The target is a DNA ligase D 3'-phosphoesterase domain-containing protein, possibly just one domain of it: MGKTKNTSDDAPARATSKRNSSRFLVQEHHARRLHWDFRLELDGVLKSWAVPKGPPIEPGVKRLAVQVEDHPLSYFGFEGTIPEGGYGAGTVTVWDMGTFVLEVREARKFHLILRGKKLKGDYRLVNFKDRNWLIYKVG

The starting binder is a nanobody (VHH) of 116 residues: EVQLVESGGGLVQAGGSLGLSCSASGLDFSSYSYGWYRQAPGKQREFVARIDYDGDTEYADTVKGRFTISRDNAKNTVYLQMNSLKPEDTAVYYCSSEDFRGKEYWGQGTLVTVSS

The site on the target combines strand residues (His35, Ala50, Arg63, Leu64, Val66, Phe128, Asn132) with loop residues (Arg32, Arg33, Pro52, Lys53, Lys62, Val68, Tyr87). Numbering runs sequentially along each chain, with no antibody scheme. Every structure and binding outcome here is computed, not measured. Each design is made from, and compared with, the best so far, called the reference.

The first design combines S30V in the binder's CDR1 with R101L in CDR3. The starting nanobody cannot be placed reliably on the target, so its residues have no assignable contacts. Versus the reference, the pair is predicted to bind worse. The variant's placement is also uncertain, leaving the result unexplained.

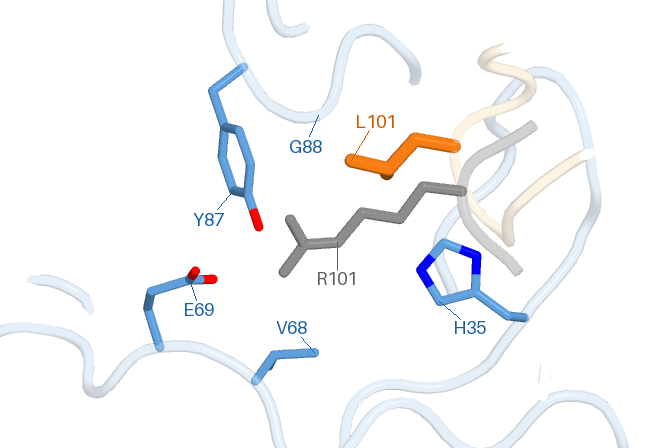
R101L is shown near target His35, Val68 and Tyr87, with the old side chain gray, the new one orange and target residues blue. Only one of the repeated predictions is pictured each time, with dashes for its possible hydrogen bonds; the discussion ignores those that don't recur across predictions.

Next come Y53M, D54K and D56I in CDR2 with E98Y in CDR3, all at positions without known partners. Predicted affinity goes down. The swaps make the binder markedly less acidic, but no dependable pose links that to the outcome.

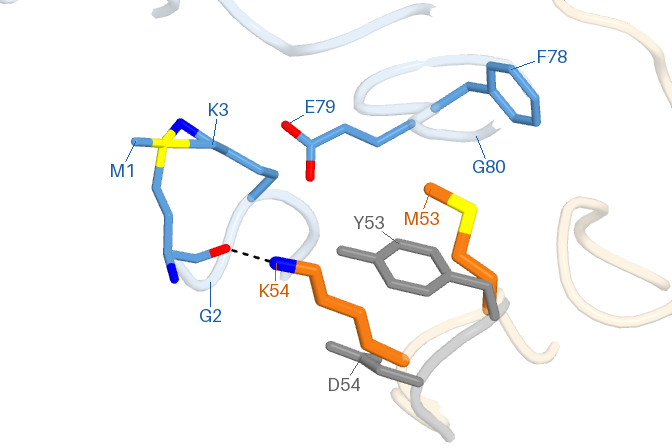
Y53M and D54K appear near target Met1, Lys3, Phe78 and Glu79, with the old binder laid onto the new pose.

Y53S alone trades an aromatic ring, with no established contact, for a small polar side chain. Under this variant, the modelled interaction is disfavoured. The binder again finds no settled position.

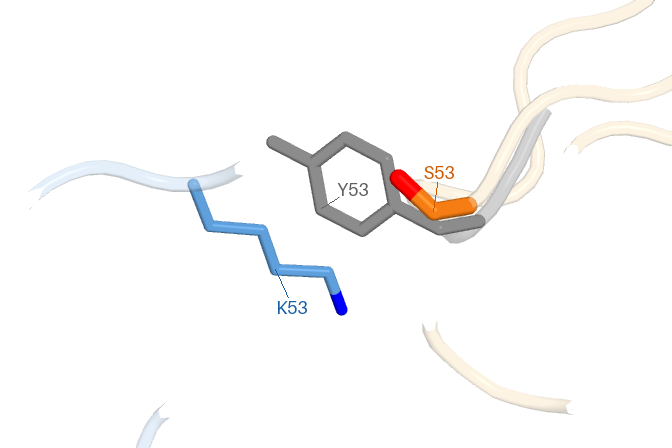
Y53S appears near target Lys53, with the old binder laid onto the new pose.

D56G removes a CDR2 carboxylate whose partner, if any, is unknown. With it, the binder likely ranks below the reference in predicted binding. Glycine can loosen a loop, but the complex is too uncertain to support a reason.

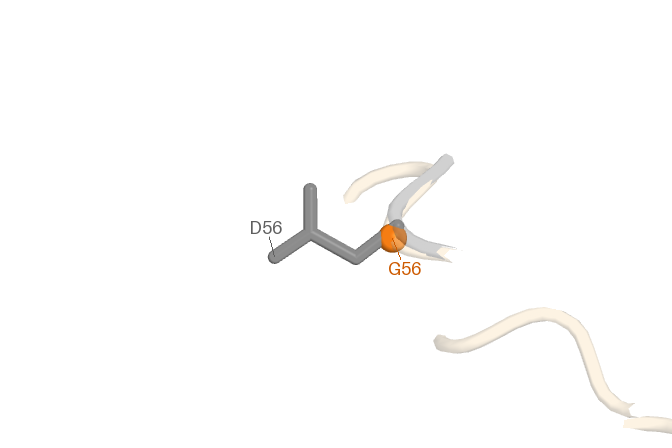
D56G is shown with the old binder laid onto the new pose and no target residue close enough to draw.

E104S shortens and neutralises a CDR3 side chain, likewise without assigned contacts. The swap is expected to lower affinity. No trustworthy pose emerges, and the starting nanobody remains the reference.

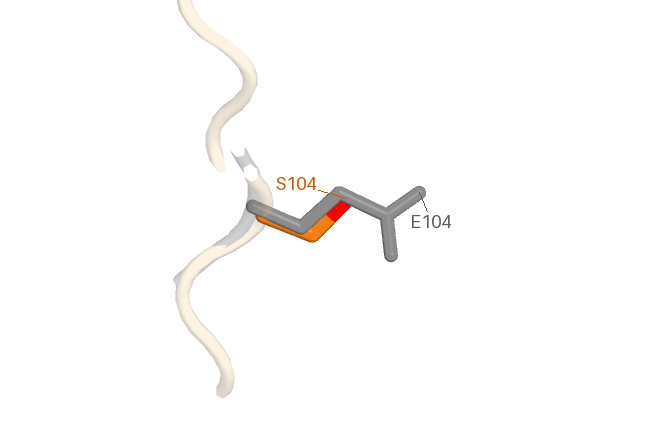
E104S is shown with the old binder laid onto the new pose and no target residue within drawing range.

The next design joins S30V to E98Q, D99N and F100Y in CDR3, where the old residues have no defined partners. If these swaps go ahead, the reference is predicted to be outperformed, and all four are carried forward. A credible pose now appears. The binder's Val30 rests against target Phe128 and Asn132, and its Tyr100 against target His35, Ala50, Pro52 and Val66. Its Gln98 and Asn99 make backbone hydrogen bonds to target Arg33, against which Gln98 also packs. Covering these largely nonpolar patches plausibly anchors both loops, though no single swap can take the credit.

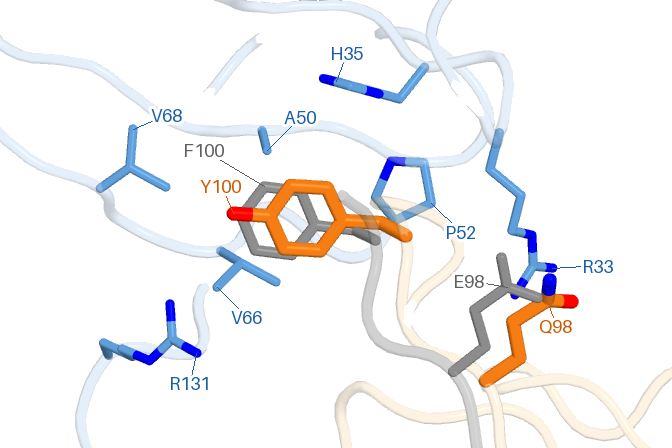
F100Y and E98Q are shown with target Arg33, His35, Ala50, Pro52 and Val66.

S33E alters the binder's Ser33, a CDR1 residue that hydrogen-bonds to target Arg33. Versus the reference, it binds far better in the prediction and is kept. The new Glu33 forms a salt bridge with that arginine, which gives up its salt bridge to binder Asp52 and its hydrogen bond to the backbone of binder Gln98. Glutamate's reach and charge probably suit the guanidinium group well enough to outweigh those losses.

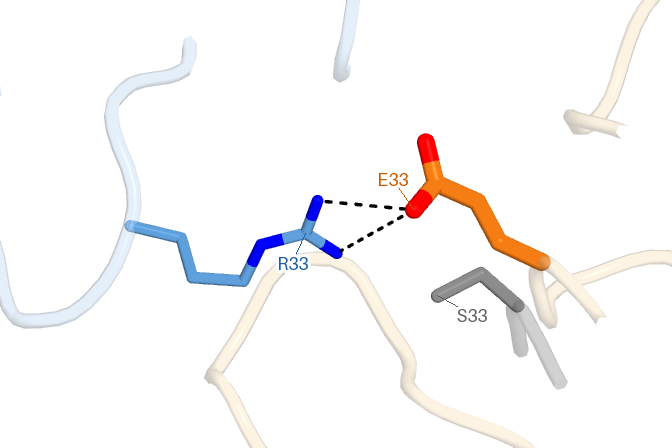
S33E is shown with target Arg33.

S31A comes paired with K103E. The binder's Ser31 only grazes target Leu64, Val66 and Asn132, and its Lys103 in CDR3 has no lasting contact. Predicted affinity goes up, making this design the reference. Binder Ala31 grazes the same residues and Glu103 finds no steady partner, so contacts do not explain the gain. Alanine may suit the partly nonpolar surroundings, or added negative charge may suit the basic site.

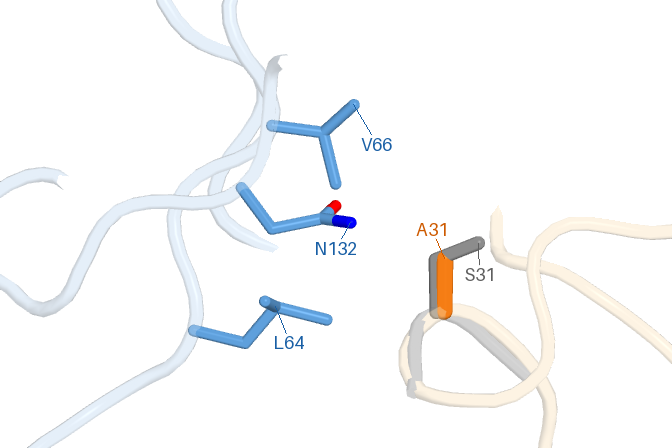
S31A is shown with target Leu64, Val66 and Asn132.

E33Q and G102D change the binder's Glu33, paired with target Arg33, and its Gly102 in CDR3, which brushes target Arg32 and Arg33. Under this variant, the modelled interaction is strongly disfavoured. The new Gln33 scarcely reaches target Arg33, which loses hydrogen bonds to binder Tyr53 and Asn99 while gaining one to Gln98. Binder Asp102 lies against both arginines and forms a salt bridge with target Arg32. That bridge apparently cannot replace what is lost, although either swap may contribute to the decline.

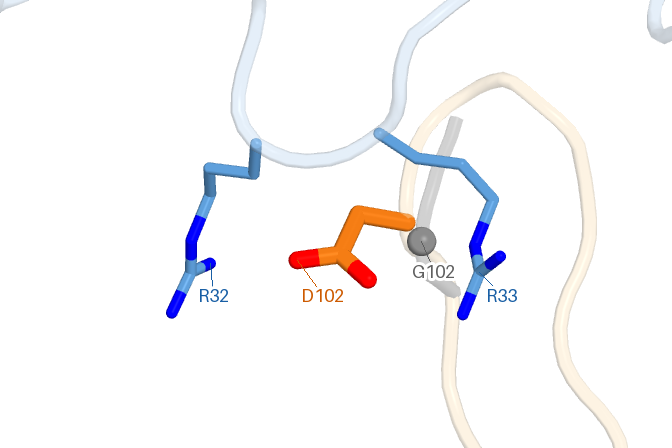
G102D is shown with target Arg32 and Arg33.

D28E and Y100D alter the binder's Asp28 in CDR1, hydrogen-bonded to target Asn132, and its Tyr100, seated on target His35, Ala50, Pro52 and Val66. With both, the binder likely ranks far below the reference in predicted binding. It no longer docks reliably. A short carboxylate is probably a poor substitute for a ring on that mostly nonpolar patch, though lengthening residue 28 may also cost.

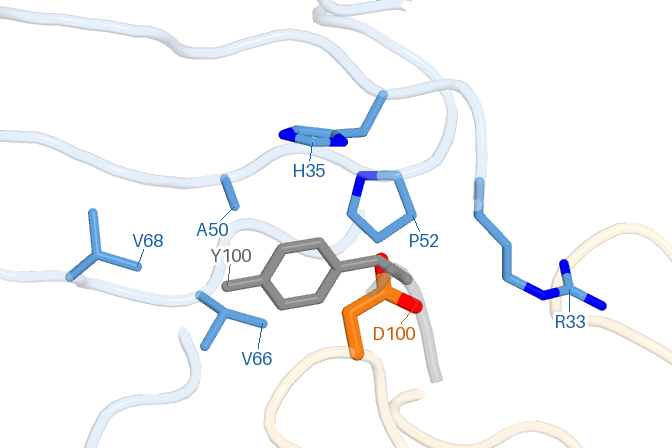
Y100D is shown with target Arg33, His35, Ala50, Pro52 and Val66.

D28T, E33G, D54L and R101Y arrive together. The binder's Asp28 bonds to target Asn132, its Glu33 and Asp54 form salt bridges with target Arg33 and Lys53 respectively, and its Arg101 skims target Arg32 and Tyr87. The set is expected to lower affinity sharply. The pose becomes uncertain, plausibly because acidic partners are stripped from a basic site.

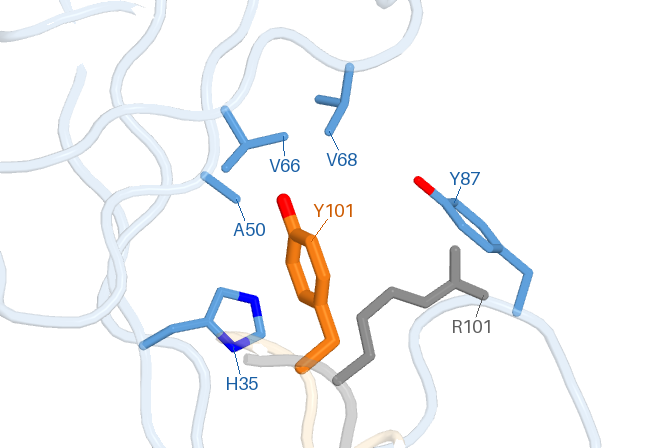
R101Y appears near target His35, Val66, Val68 and Tyr87, with the variant laid onto the earlier pose.

Another design carries D28E, D52R, D54E and G102L. In the reference, binder Asp52 and Asp54 both pair with target Lys53, while Asp28 bonds to target Asn132 and Gly102 sits lightly by target Arg32 and Arg33. If these swaps go ahead, the reference is predicted to be much the better binder. No clear pose survives. Arginine facing a lysine suggests repulsion, but the other swaps add bulk and may share the blame.

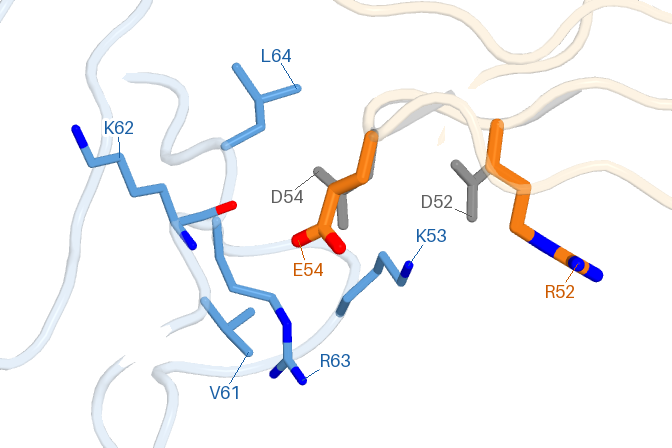
D54E and D52R appear near target Lys53, Lys62, Arg63 and Leu64, with the variant laid onto the earlier pose.

G102N alone adds a side chain where the binder's glycine just meets target Arg32 and Arg33. Versus the reference, it is computed to bind worse. The new Asn102 packs against both arginines, but binder Tyr53 loses its hydrogen bond to target Arg33, as in the design containing G102D. A side chain here may nudge that arginine away from its other partners, so more contact need not help.

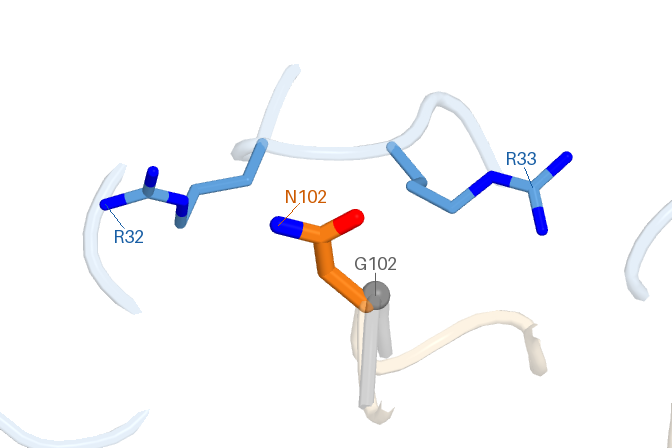
G102N is shown with target Arg32 and Arg33.

D28L, N99Y, Y100L and G102W follow. The old residues provide, in order, the hydrogen bond to target Asn132, a backbone bond to target Arg33, the ring on the target's His35 patch, and a light touch on target Arg32 and Arg33. Predicted affinity falls steeply. The binder cannot be placed with confidence, perhaps because large rings crowd the arginines while established contacts are removed.

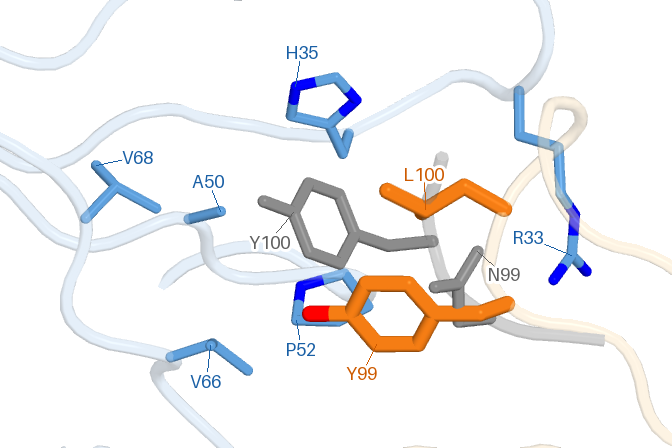
Y100L and N99Y appear near target Arg33, His35, Pro52 and Val66, with the variant laid onto the earlier pose.

D54N replaces the binder's Asp54, a salt-bridge partner of target Lys53, with a neutral residue of nearly the same shape. Under this variant, the modelled interaction is disfavoured. The new Asn54 hydrogen-bonds to the backbone of target Lys62 instead. Because size hardly changes, the result suggests that the charge itself matters.

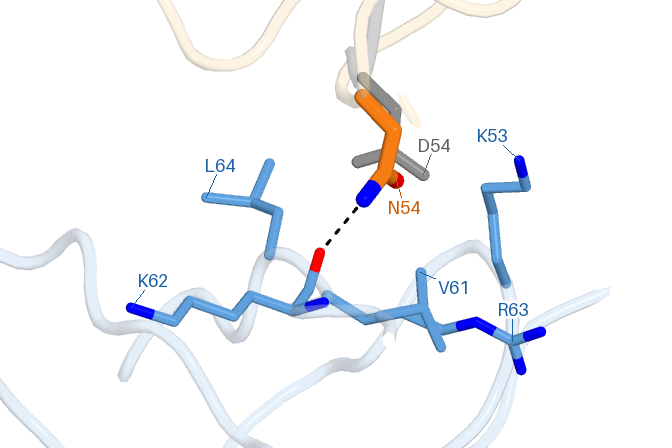
D54N is shown with target Lys53, Lys62, Arg63 and Leu64.

A31L, Y53T, Q98E and G102R span all three CDRs. The binder's Tyr53 hydrogen-bonds to target Arg33 and lies across target Pro52, Lys53 and Leu64. Its Gln98 leans on target Arg33, while its Ala31 and Gly102 make only glancing contacts. With these swaps, the binder likely ranks far below the reference in predicted binding. The pose is no longer dependable. Loss of the ring and a positive charge beside the target's arginines are both plausible causes.

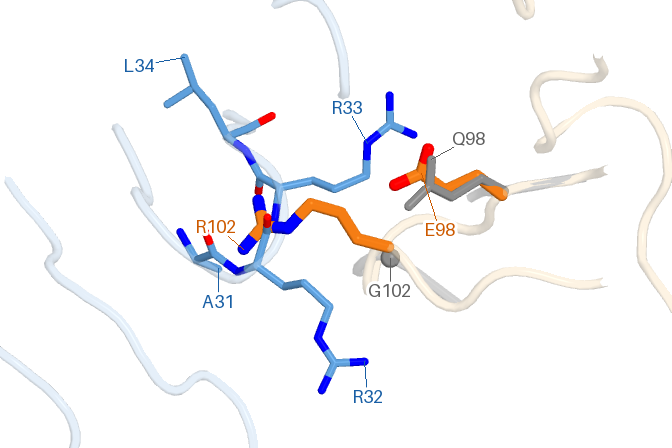
G102R and Q98E appear near target Ala31, Arg32, Arg33 and Leu34, with the variant laid onto the earlier pose.

D28R and Y100L change the binder's hydrogen-bond partner for target Asn132 and its ring on target His35, Ala50, Pro52 and Val66. The pair is expected to lower affinity greatly, and the binder loses its defined placement. Leucine is nonpolar but may lack the flat face this patch suits, although its effect cannot be separated from the charge reversal at position 28.

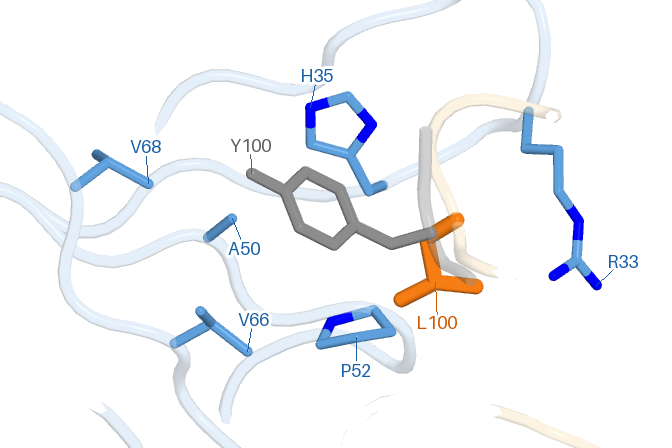
Y100L appears near target His35, Ala50, Pro52 and Val66, with the variant laid onto the earlier pose.

D54P and R101Y replace the binder's Asp54, paired with target Lys53, and its Arg101, in faint contact with target Arg32 and Tyr87. If they go ahead, the reference is predicted to remain the better binder by far. The new Pro54 only grazes target Lys62, and Tyr101 target Arg32 and Arg33. Binder Tyr53 leaves target Arg33, Pro52 and Lys53 and meets target Phe128, while binder Gln98 and Tyr100 gain backbone hydrogen bonds to target Arg33 and His35 respectively. Proline removes a charge and may reshape CDR2, at a cost the new bonds seemingly cannot repay, though R101Y may contribute too.

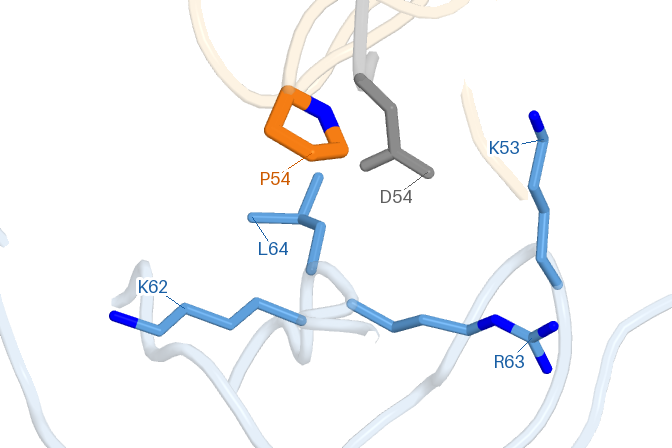
D54P is shown with target Lys53, Lys62, Arg63 and Leu64.

The best design overall carries S30V, S31A, S33E, E98Q, D99N, F100Y and K103E, has a confidently modelled interface, and is predicted to bind far better than the start: EVQLVESGGGLVQAGGSLGLSCSASGLDFVAYEYGWYRQAPGKQREFVARIDYDGDTEYADTVKGRFTISRDNAKNTVYLQMNSLKPEDTAVYYCSSQNYRGEEYWGQGTLVTVSS

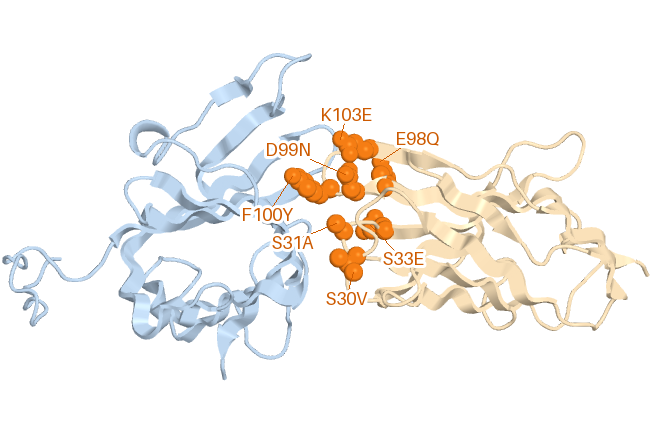
The final complex is shown with the target pale blue, the binder pale orange and the side chains that differ from the start as orange spheres.

The predictions favour a binder that meets this target's basic loops with well-placed acids: glutamate at binder position 33 for target Arg33, and aspartates at 52, 54 and 56 for target Lys53. Single swaps within a defined pose support Glu33 and Asp54 most directly. The binder's Tyr53 links the two basic residues, and its Gln98 and the backbone of Asn99 further engage target Arg33. On evidence from combined swaps, the predictions also favour tyrosine at binder position 100 over target His35, Ala50, Pro52 and Val66, valine at 30 against target Phe128 and Asn132, and aspartate at 28 for target Asn132. They disfavour designs that neutralise or reverse the interface acids, remove either tyrosine ring, or replace the binder's Gly102, even when the replacement makes new contacts.